The target is a Suppressor of fused-like domain-containing protein from Corynebacterium, and the sequence used here may represent a single domain of it.

The site is broad. It takes in two exposed strand edges, a largely nonpolar surface between them, a helix near the N-terminus, and a patch of helix and loops toward the C-terminus. The starting design was a 74-residue minibinder that reached across these features with two strands, several helices and a long loop. All structures and binding outcomes described here were predicted by computation, and none was measured.

Target sequence: MKRDDTIYWIDQLLPAELQTSDRVVTADLGDGQRVAVTVGFADVDTGLVTVEDGTDVRSELIIVGRATEQQLTSVLHAAWAAFEGGDLPAQPGTLLPQLDADLEGVSVAHGICVPPYLWGGEVPRVTEDERLTVLLQLVMLTDAEYAYAAEEGAAALQQALGEAGIDLLDWQR

Starting binder, which served as the first baseline: KKIKFSFASSWKELLSEIKFKNKSKDQEKYSSLDDYYEELLKKKGEDIDDWLNIFIGGGAKKPDFKIPKDYYIN

The first mutant combined I54S, K62S and I67Y, and computed binding stayed about level. All three swaps lay in the binder's long loop. Serine at 54 kept both the backbone hydrogen bond and the packing that isoleucine had made with target Q158. Position 62 let go of target Y117, and position 67 of target L13 and W119, which suggests that these loop contacts were dispensable. The baseline was kept.

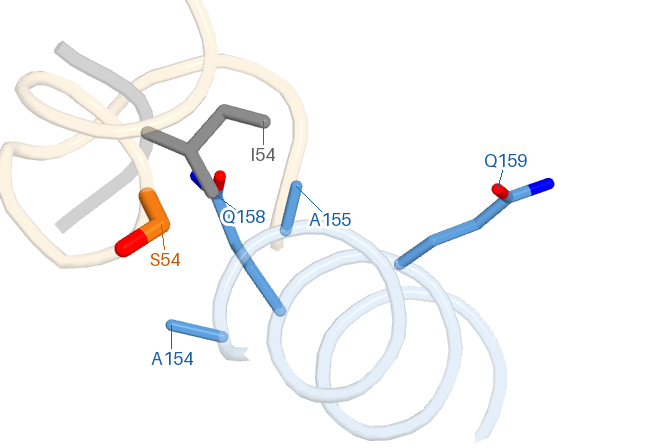
The I54S swap, with the old side chain in gray, the new one in orange, and target A154, A155, Q158 and Q159 in blue. Only one of the repeated predictions is pictured each time, with dashes for its possible hydrogen bonds; the text follows the consensus of the predictions, so the two can differ.

With F5K and I56Y, the modelled interface neither improved nor deteriorated, and the swaps were set aside. In the binder's first strand, F5 had rested against target Y8, W9 and V126. Lysine held on to target W9 and hydrogen bonded to Q12, as its long carbon chain and polar tip allow. In the loop, position 56 moved from target P115 and G121 to Y117, packing against it and bonding to its backbone. The new polar contacts may have offset the lost packing.

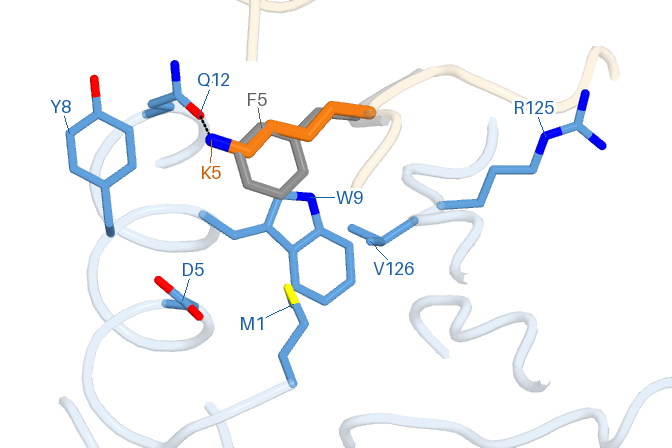
F5K beside target Y8, W9, Q12 and V126.

K2D, L33E and A60S together sent computed binding sharply down, and were discarded. L33, in the binder's second helix, had leaned on target L48, whereas glutamate found no lasting partner. Loop positions 2 and 60 only grazed the target in the mutant, the latter having lost its packing on target L168. Binder W11 also lost its hydrogen bond to the backbone of target L135. Placing a charge where two leucines had met is a plausible cause, although this mutant did not separate the swaps.

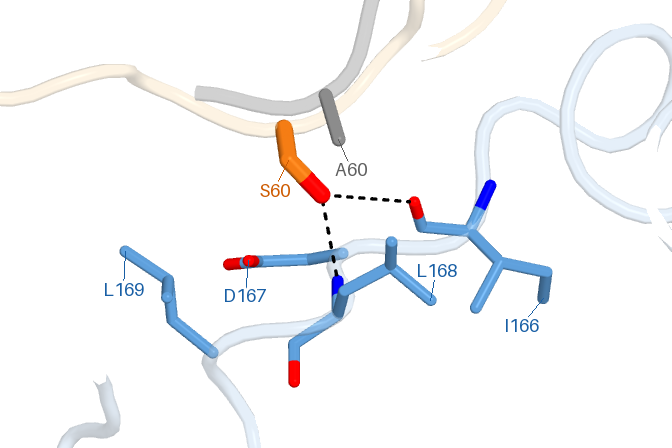
A60S near target I166, D167, L168 and L169, with the old binder laid onto the new pose.

Pairing I54N with K62W made little difference to computed binding. Asparagine preserved the backbone hydrogen bond to target Q158 but no longer packed against that residue. Tryptophan at 62 covered target L169 as well as Y117, which lysine had already reached. The larger ring brought no evident net benefit, and the starting design remained the baseline.

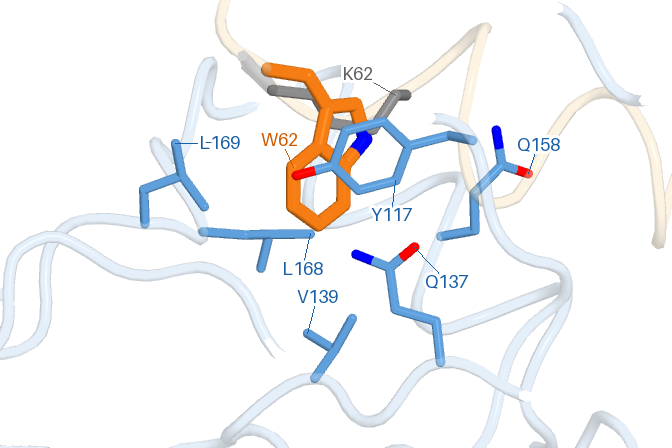
K62W with target Y117, L168, L169 and their neighbors.

The mutant carrying I18Y and G58T also matched the baseline in computed binding and was not adopted. In the binder's second strand, I18 had touched target L48 and V57, while tyrosine kept V57 and exchanged L48 for L132. Loop position 58 stayed at the fringe of the interface. The bond from binder W11 to target L135 disappeared here too, so its loss alone seems insufficient to explain the earlier drop.

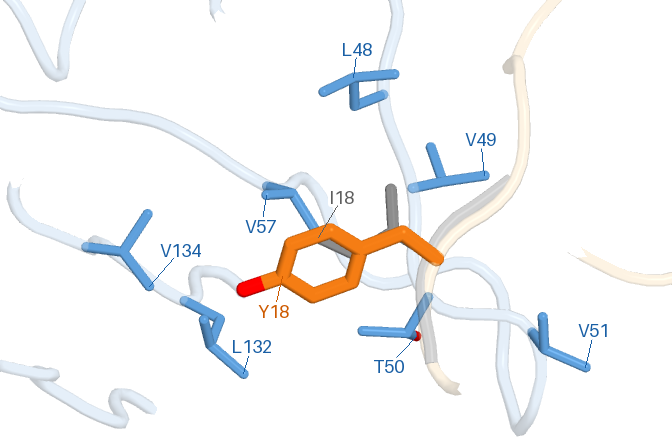
I18Y among target L48, V57, L132 and V134.

After K61T and K69H, the modelled interface held steady. These loop swaps removed the packing of binder K61 on target D167 and the salt bridge from binder K69 to target E122. Meanwhile, binder F65 gained a backbone hydrogen bond with target L118. Exposed charge pairs often contribute little because water competes for them, which may explain the tolerance. Neither swap was retained.

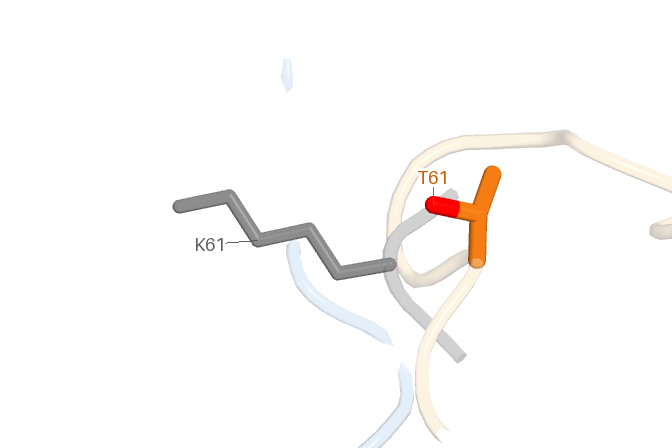
K61T, with the old binder laid onto the new pose and no target residue close enough to be drawn.

K61G and K62S left computed binding essentially unchanged, so the baseline stood. Removing these lysines cost the packing on target D167 and Y117. The loop made up some ground through its main chain, with binder A60 bonding to target Q158 and binder I67 to target L118. It appeared able to settle in several comparable arrangements.

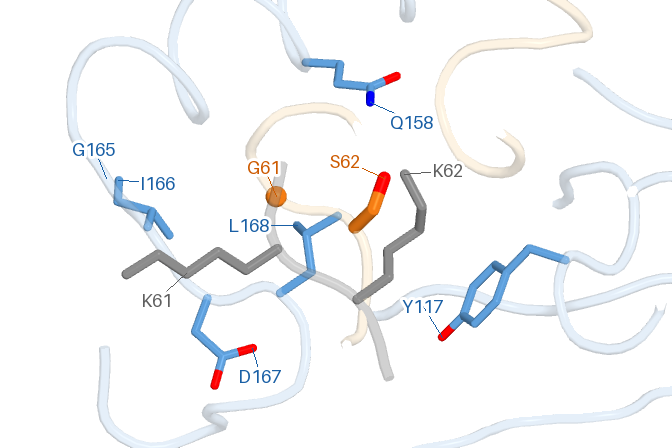
K61G and K62S near target Y117, Q158, D167 and L168.

Swapping in F20Y and Y72F had no appreciable effect on computed binding, and neither was carried forward. In the second strand, tyrosine kept the phenylalanine's contacts with target L48 and P89 and added a hydrogen bond to Q91. Binder Y37 lost its own bond to that glutamine, so one bond may simply have replaced another. Position 72, in the third strand, had no persistent target contact with either ring.

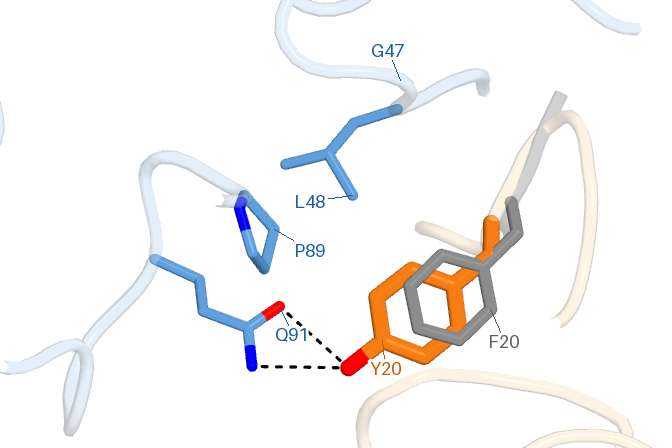
F20Y alongside target G47, L48, P89 and Q91.

With W51F and I56K, the modelled interface improved, and this mutant became the baseline. In the binder's third helix, phenylalanine sat on target P92 and G93 as tryptophan had, and also reached A154. Lysine at 56 gave up the packing on target P115 and G121 and only brushed Y117. Nearby, binder L33 gained contact with target Q91, and binder Y37 bonded to the backbone of target P92. The smaller ring may have let the helices seat better on this target loop, but the gain belonged to the pair of swaps.

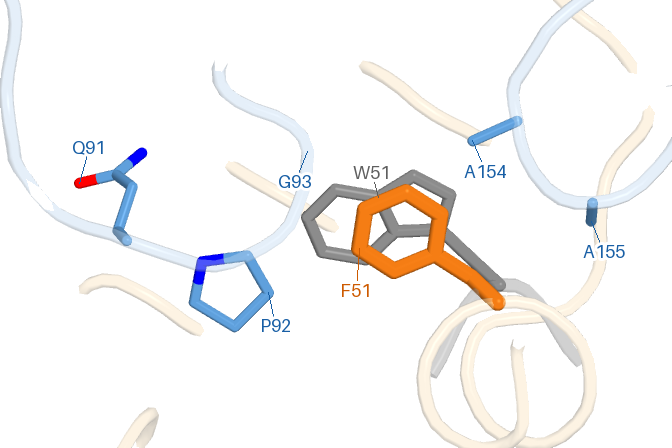
W51F next to target Q91, P92, G93, A154 and A155.

Adding G58L and I67K made computed binding go up again, and both joined the baseline. Glycine at 58 had only skimmed target Y117 and L168, whereas leucine supplied a nonpolar side chain that packed on L168. Binder I67 had by then lost any regular contact, and lysine in its place formed a salt bridge with target E122. Each swap gave an underused loop position a chemically suitable partner, though their separate contributions were not resolved.

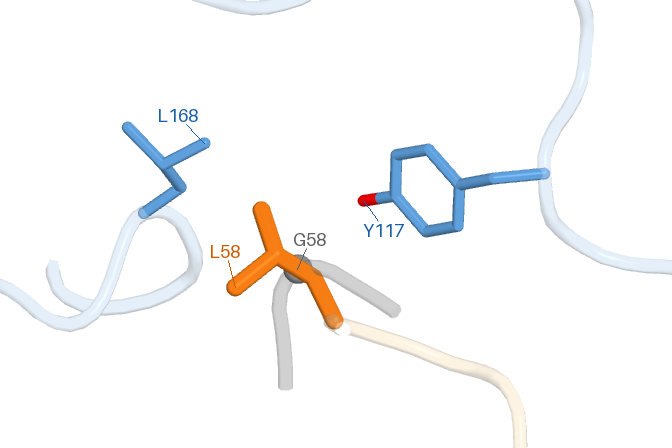
G58L with target Y117 and L168.

I18M and K56H produced a modelled interface on a par with this baseline and were not kept. Methionine at 18 retained target V57 but lost L48, much as tyrosine had, suggesting that the position accepts several bulky, mostly nonpolar side chains. Binder K56 had come to rest on target Y117, and histidine kept that contact while adding G120, without an overall gain.

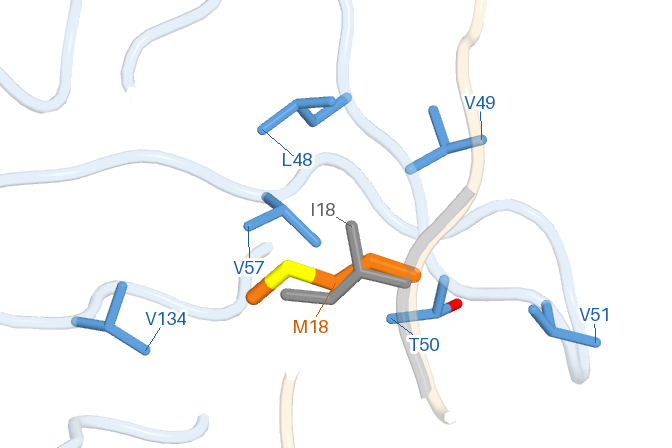
I18M near target L48, V49, V57 and V134.

Under L33I and D64S, the modelled interface deteriorated, and the baseline was retained. Leucine at 33 had packed on target L48, but isoleucine made only glancing contact with L48 and Q91. Loop position 64 was peripheral before and after, and binder W11 again lost its bond to target L135. Isoleucine branches closer to the backbone than leucine does, so it may have fitted this spot less well. Both mutants that weakened the contact between binder position 33 and target L48 fared worse, although each carried other swaps.

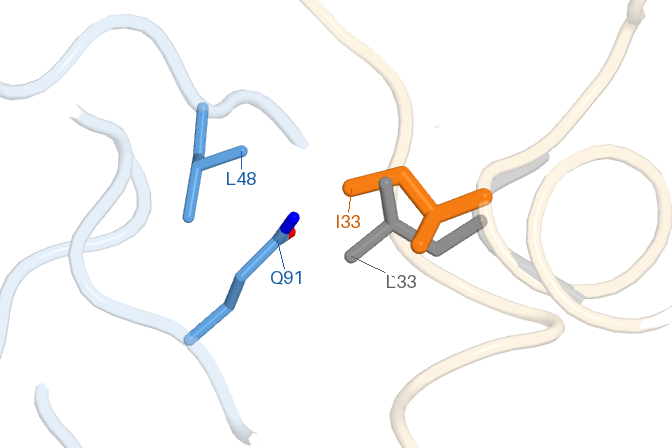
L33I beside target L48 and Q91.

The combination of K23P, S31K and D34G raised computed binding, and all three were carried forward. Proline at loop position 23 gave up a salt bridge with target D45 and packing on G47. Loop position 31 still only grazed target V51, and position 34, in the second helix, had no stable contact either way. The contacts did not explain the gain. Proline restricts the backbone and glycine frees it, so an effect on the binder's own shape is possible.

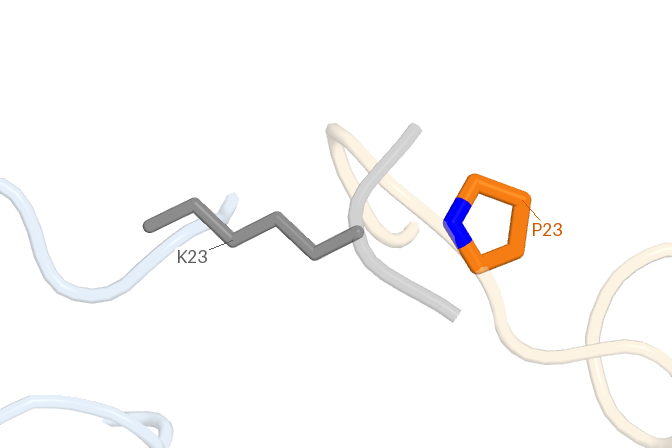
K23P, shown with the old binder laid onto the new pose and no target residue near enough to draw.

A60S with F65Y left computed binding about where it was, and the baseline did not change. Position 60 remained marginal. Binder F65 now lay among target L14, P15, L29, L118 and W119, and tyrosine kept all of these except L29. This nonpolar patch seemed to tolerate the extra hydroxyl without making use of it.

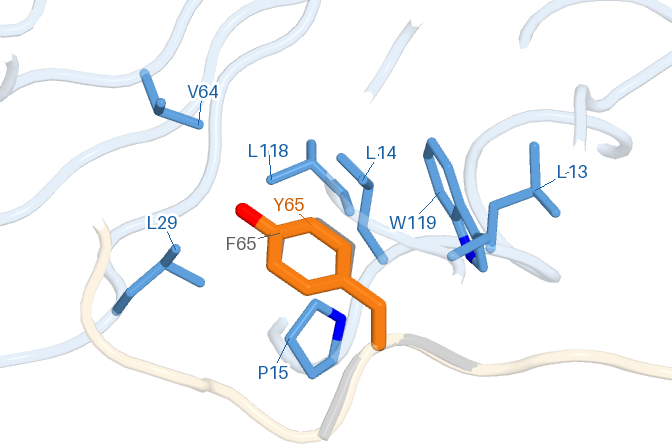
F65Y among target L14, P15, L29, L118 and W119.

When I3W, S6Q and A8R were made together in the first strand, the modelled interface deteriorated severely, and the mutant was dropped. Tryptophan at 3 added target D5 and V126 to the existing contacts with M1 and E128. Glutamine at 6 kept the backbone pairing with target R125, but its other hydrogen bond moved from R125 to T127. Arginine at 8 lost both the alanine's backbone bond to target V123 and its packing on R125. A long, charged side chain may have pried open that end of the strand pairing, though the other swaps could share the blame.

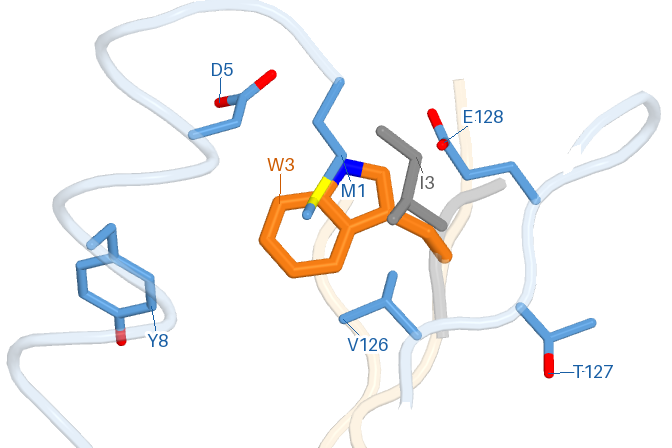
I3W with target M1, D5, V126 and E128.

I3R and F65Y brought computed binding down and were not adopted. Arginine kept the isoleucine's contacts with target M1 and E128 and formed salt bridges with D5 and E128, while tyrosine at 65 again lost target L29. Elsewhere, backbone hydrogen bonds vanished between binder F7 and target R125 and between binder K66 and target L13. Since F65Y had been tolerated alongside A60S, I3R was the likelier cause. Both larger residues tried at position 3 gained local contacts in mutants that lost the F7 bond, hinting that bulk there disturbs the strand.

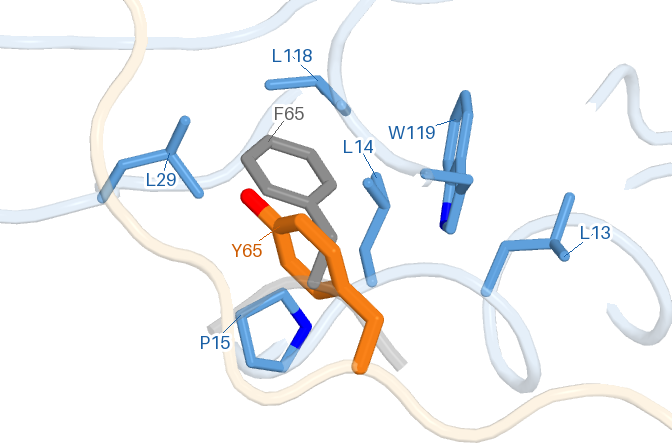
F65Y near target L13, L14, P15, L29, L118 and W119.

With K19E and F55T, computed binding was about the same, and the baseline stayed. Glutamate at 19 preserved the backbone pairing with target V49 and the packing on V49 and V51, so the sign of the charge appeared unimportant there. In the loop, threonine at 55 kept target Y117 and L168 but lost the phenylalanine's reach to I112, V114, V139 and Q158. Binder K44, E46 and L52 picked up contacts with target E152, A155 and P115, respectively, which may have compensated.

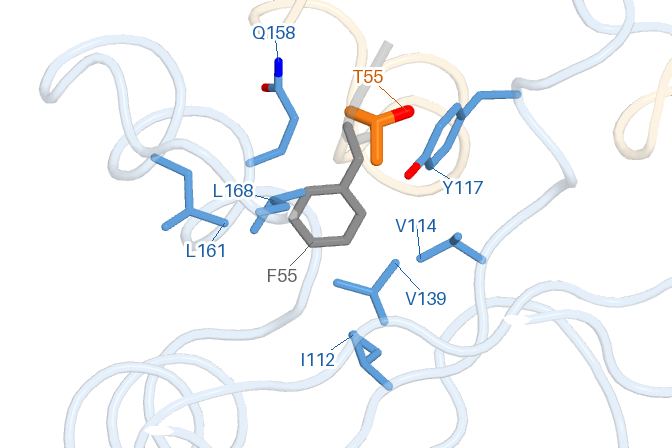
F55T facing target I112, V114, Y117, V139, Q158 and L168.

The best design overall carried K23P, S31K, D34G, W51F, I56K, G58L and I67K. Its computed binding was far above that of the start, and its interface was predicted with confidence.

Final binder sequence: KKIKFSFASSWKELLSEIKFKNPSKDQEKYKSLGDYYEELLKKKGEDIDDFLNIFKGLGAKKPDFKKPKDYYIN

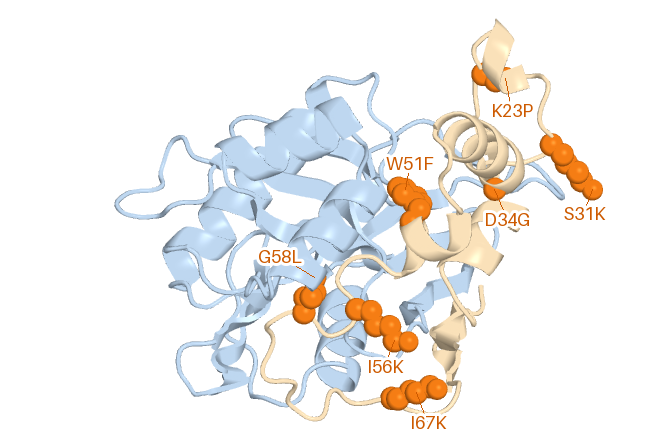
The whole final complex, with the target in pale blue, the binder in pale orange, and side chains that differ from the start as orange spheres.

Taken together, the predictions favored a binder that paired its backbone with both target strand edges: binder K4, S6 and A8 along target T127, R125 and V123, and binder E17, K19 and K21 along target V51, V49 and G47. Nonpolar side chains filled in around them, with binder F7 against target L13 and W119, binder W11 among target P92, P115, V123, V134 and L136, and binder L14 on target V123 and V134. Those three were never swapped, so their importance was inferred from contacts alone. The preferred designs kept isoleucine at binder position 3, a small residue at 8, and leucine at 33 against target L48. They also had phenylalanine at 51 over target P92 and G93, leucine at 58 on target L168, and a positive charge at 67 near target E122, each of which arrived with a companion swap, along with the unexplained changes at binder positions 23, 31 and 34.

Binder positions 5, 18, 19 and 20 and much of the long loop accepted the alternatives tried with little predicted effect. The predictions disfavored mutants that crowded the first strand at positions 3, 6 and 8, even when new hydrogen bonds or salt bridges formed, and those that put a charged or differently branched side chain at position 33.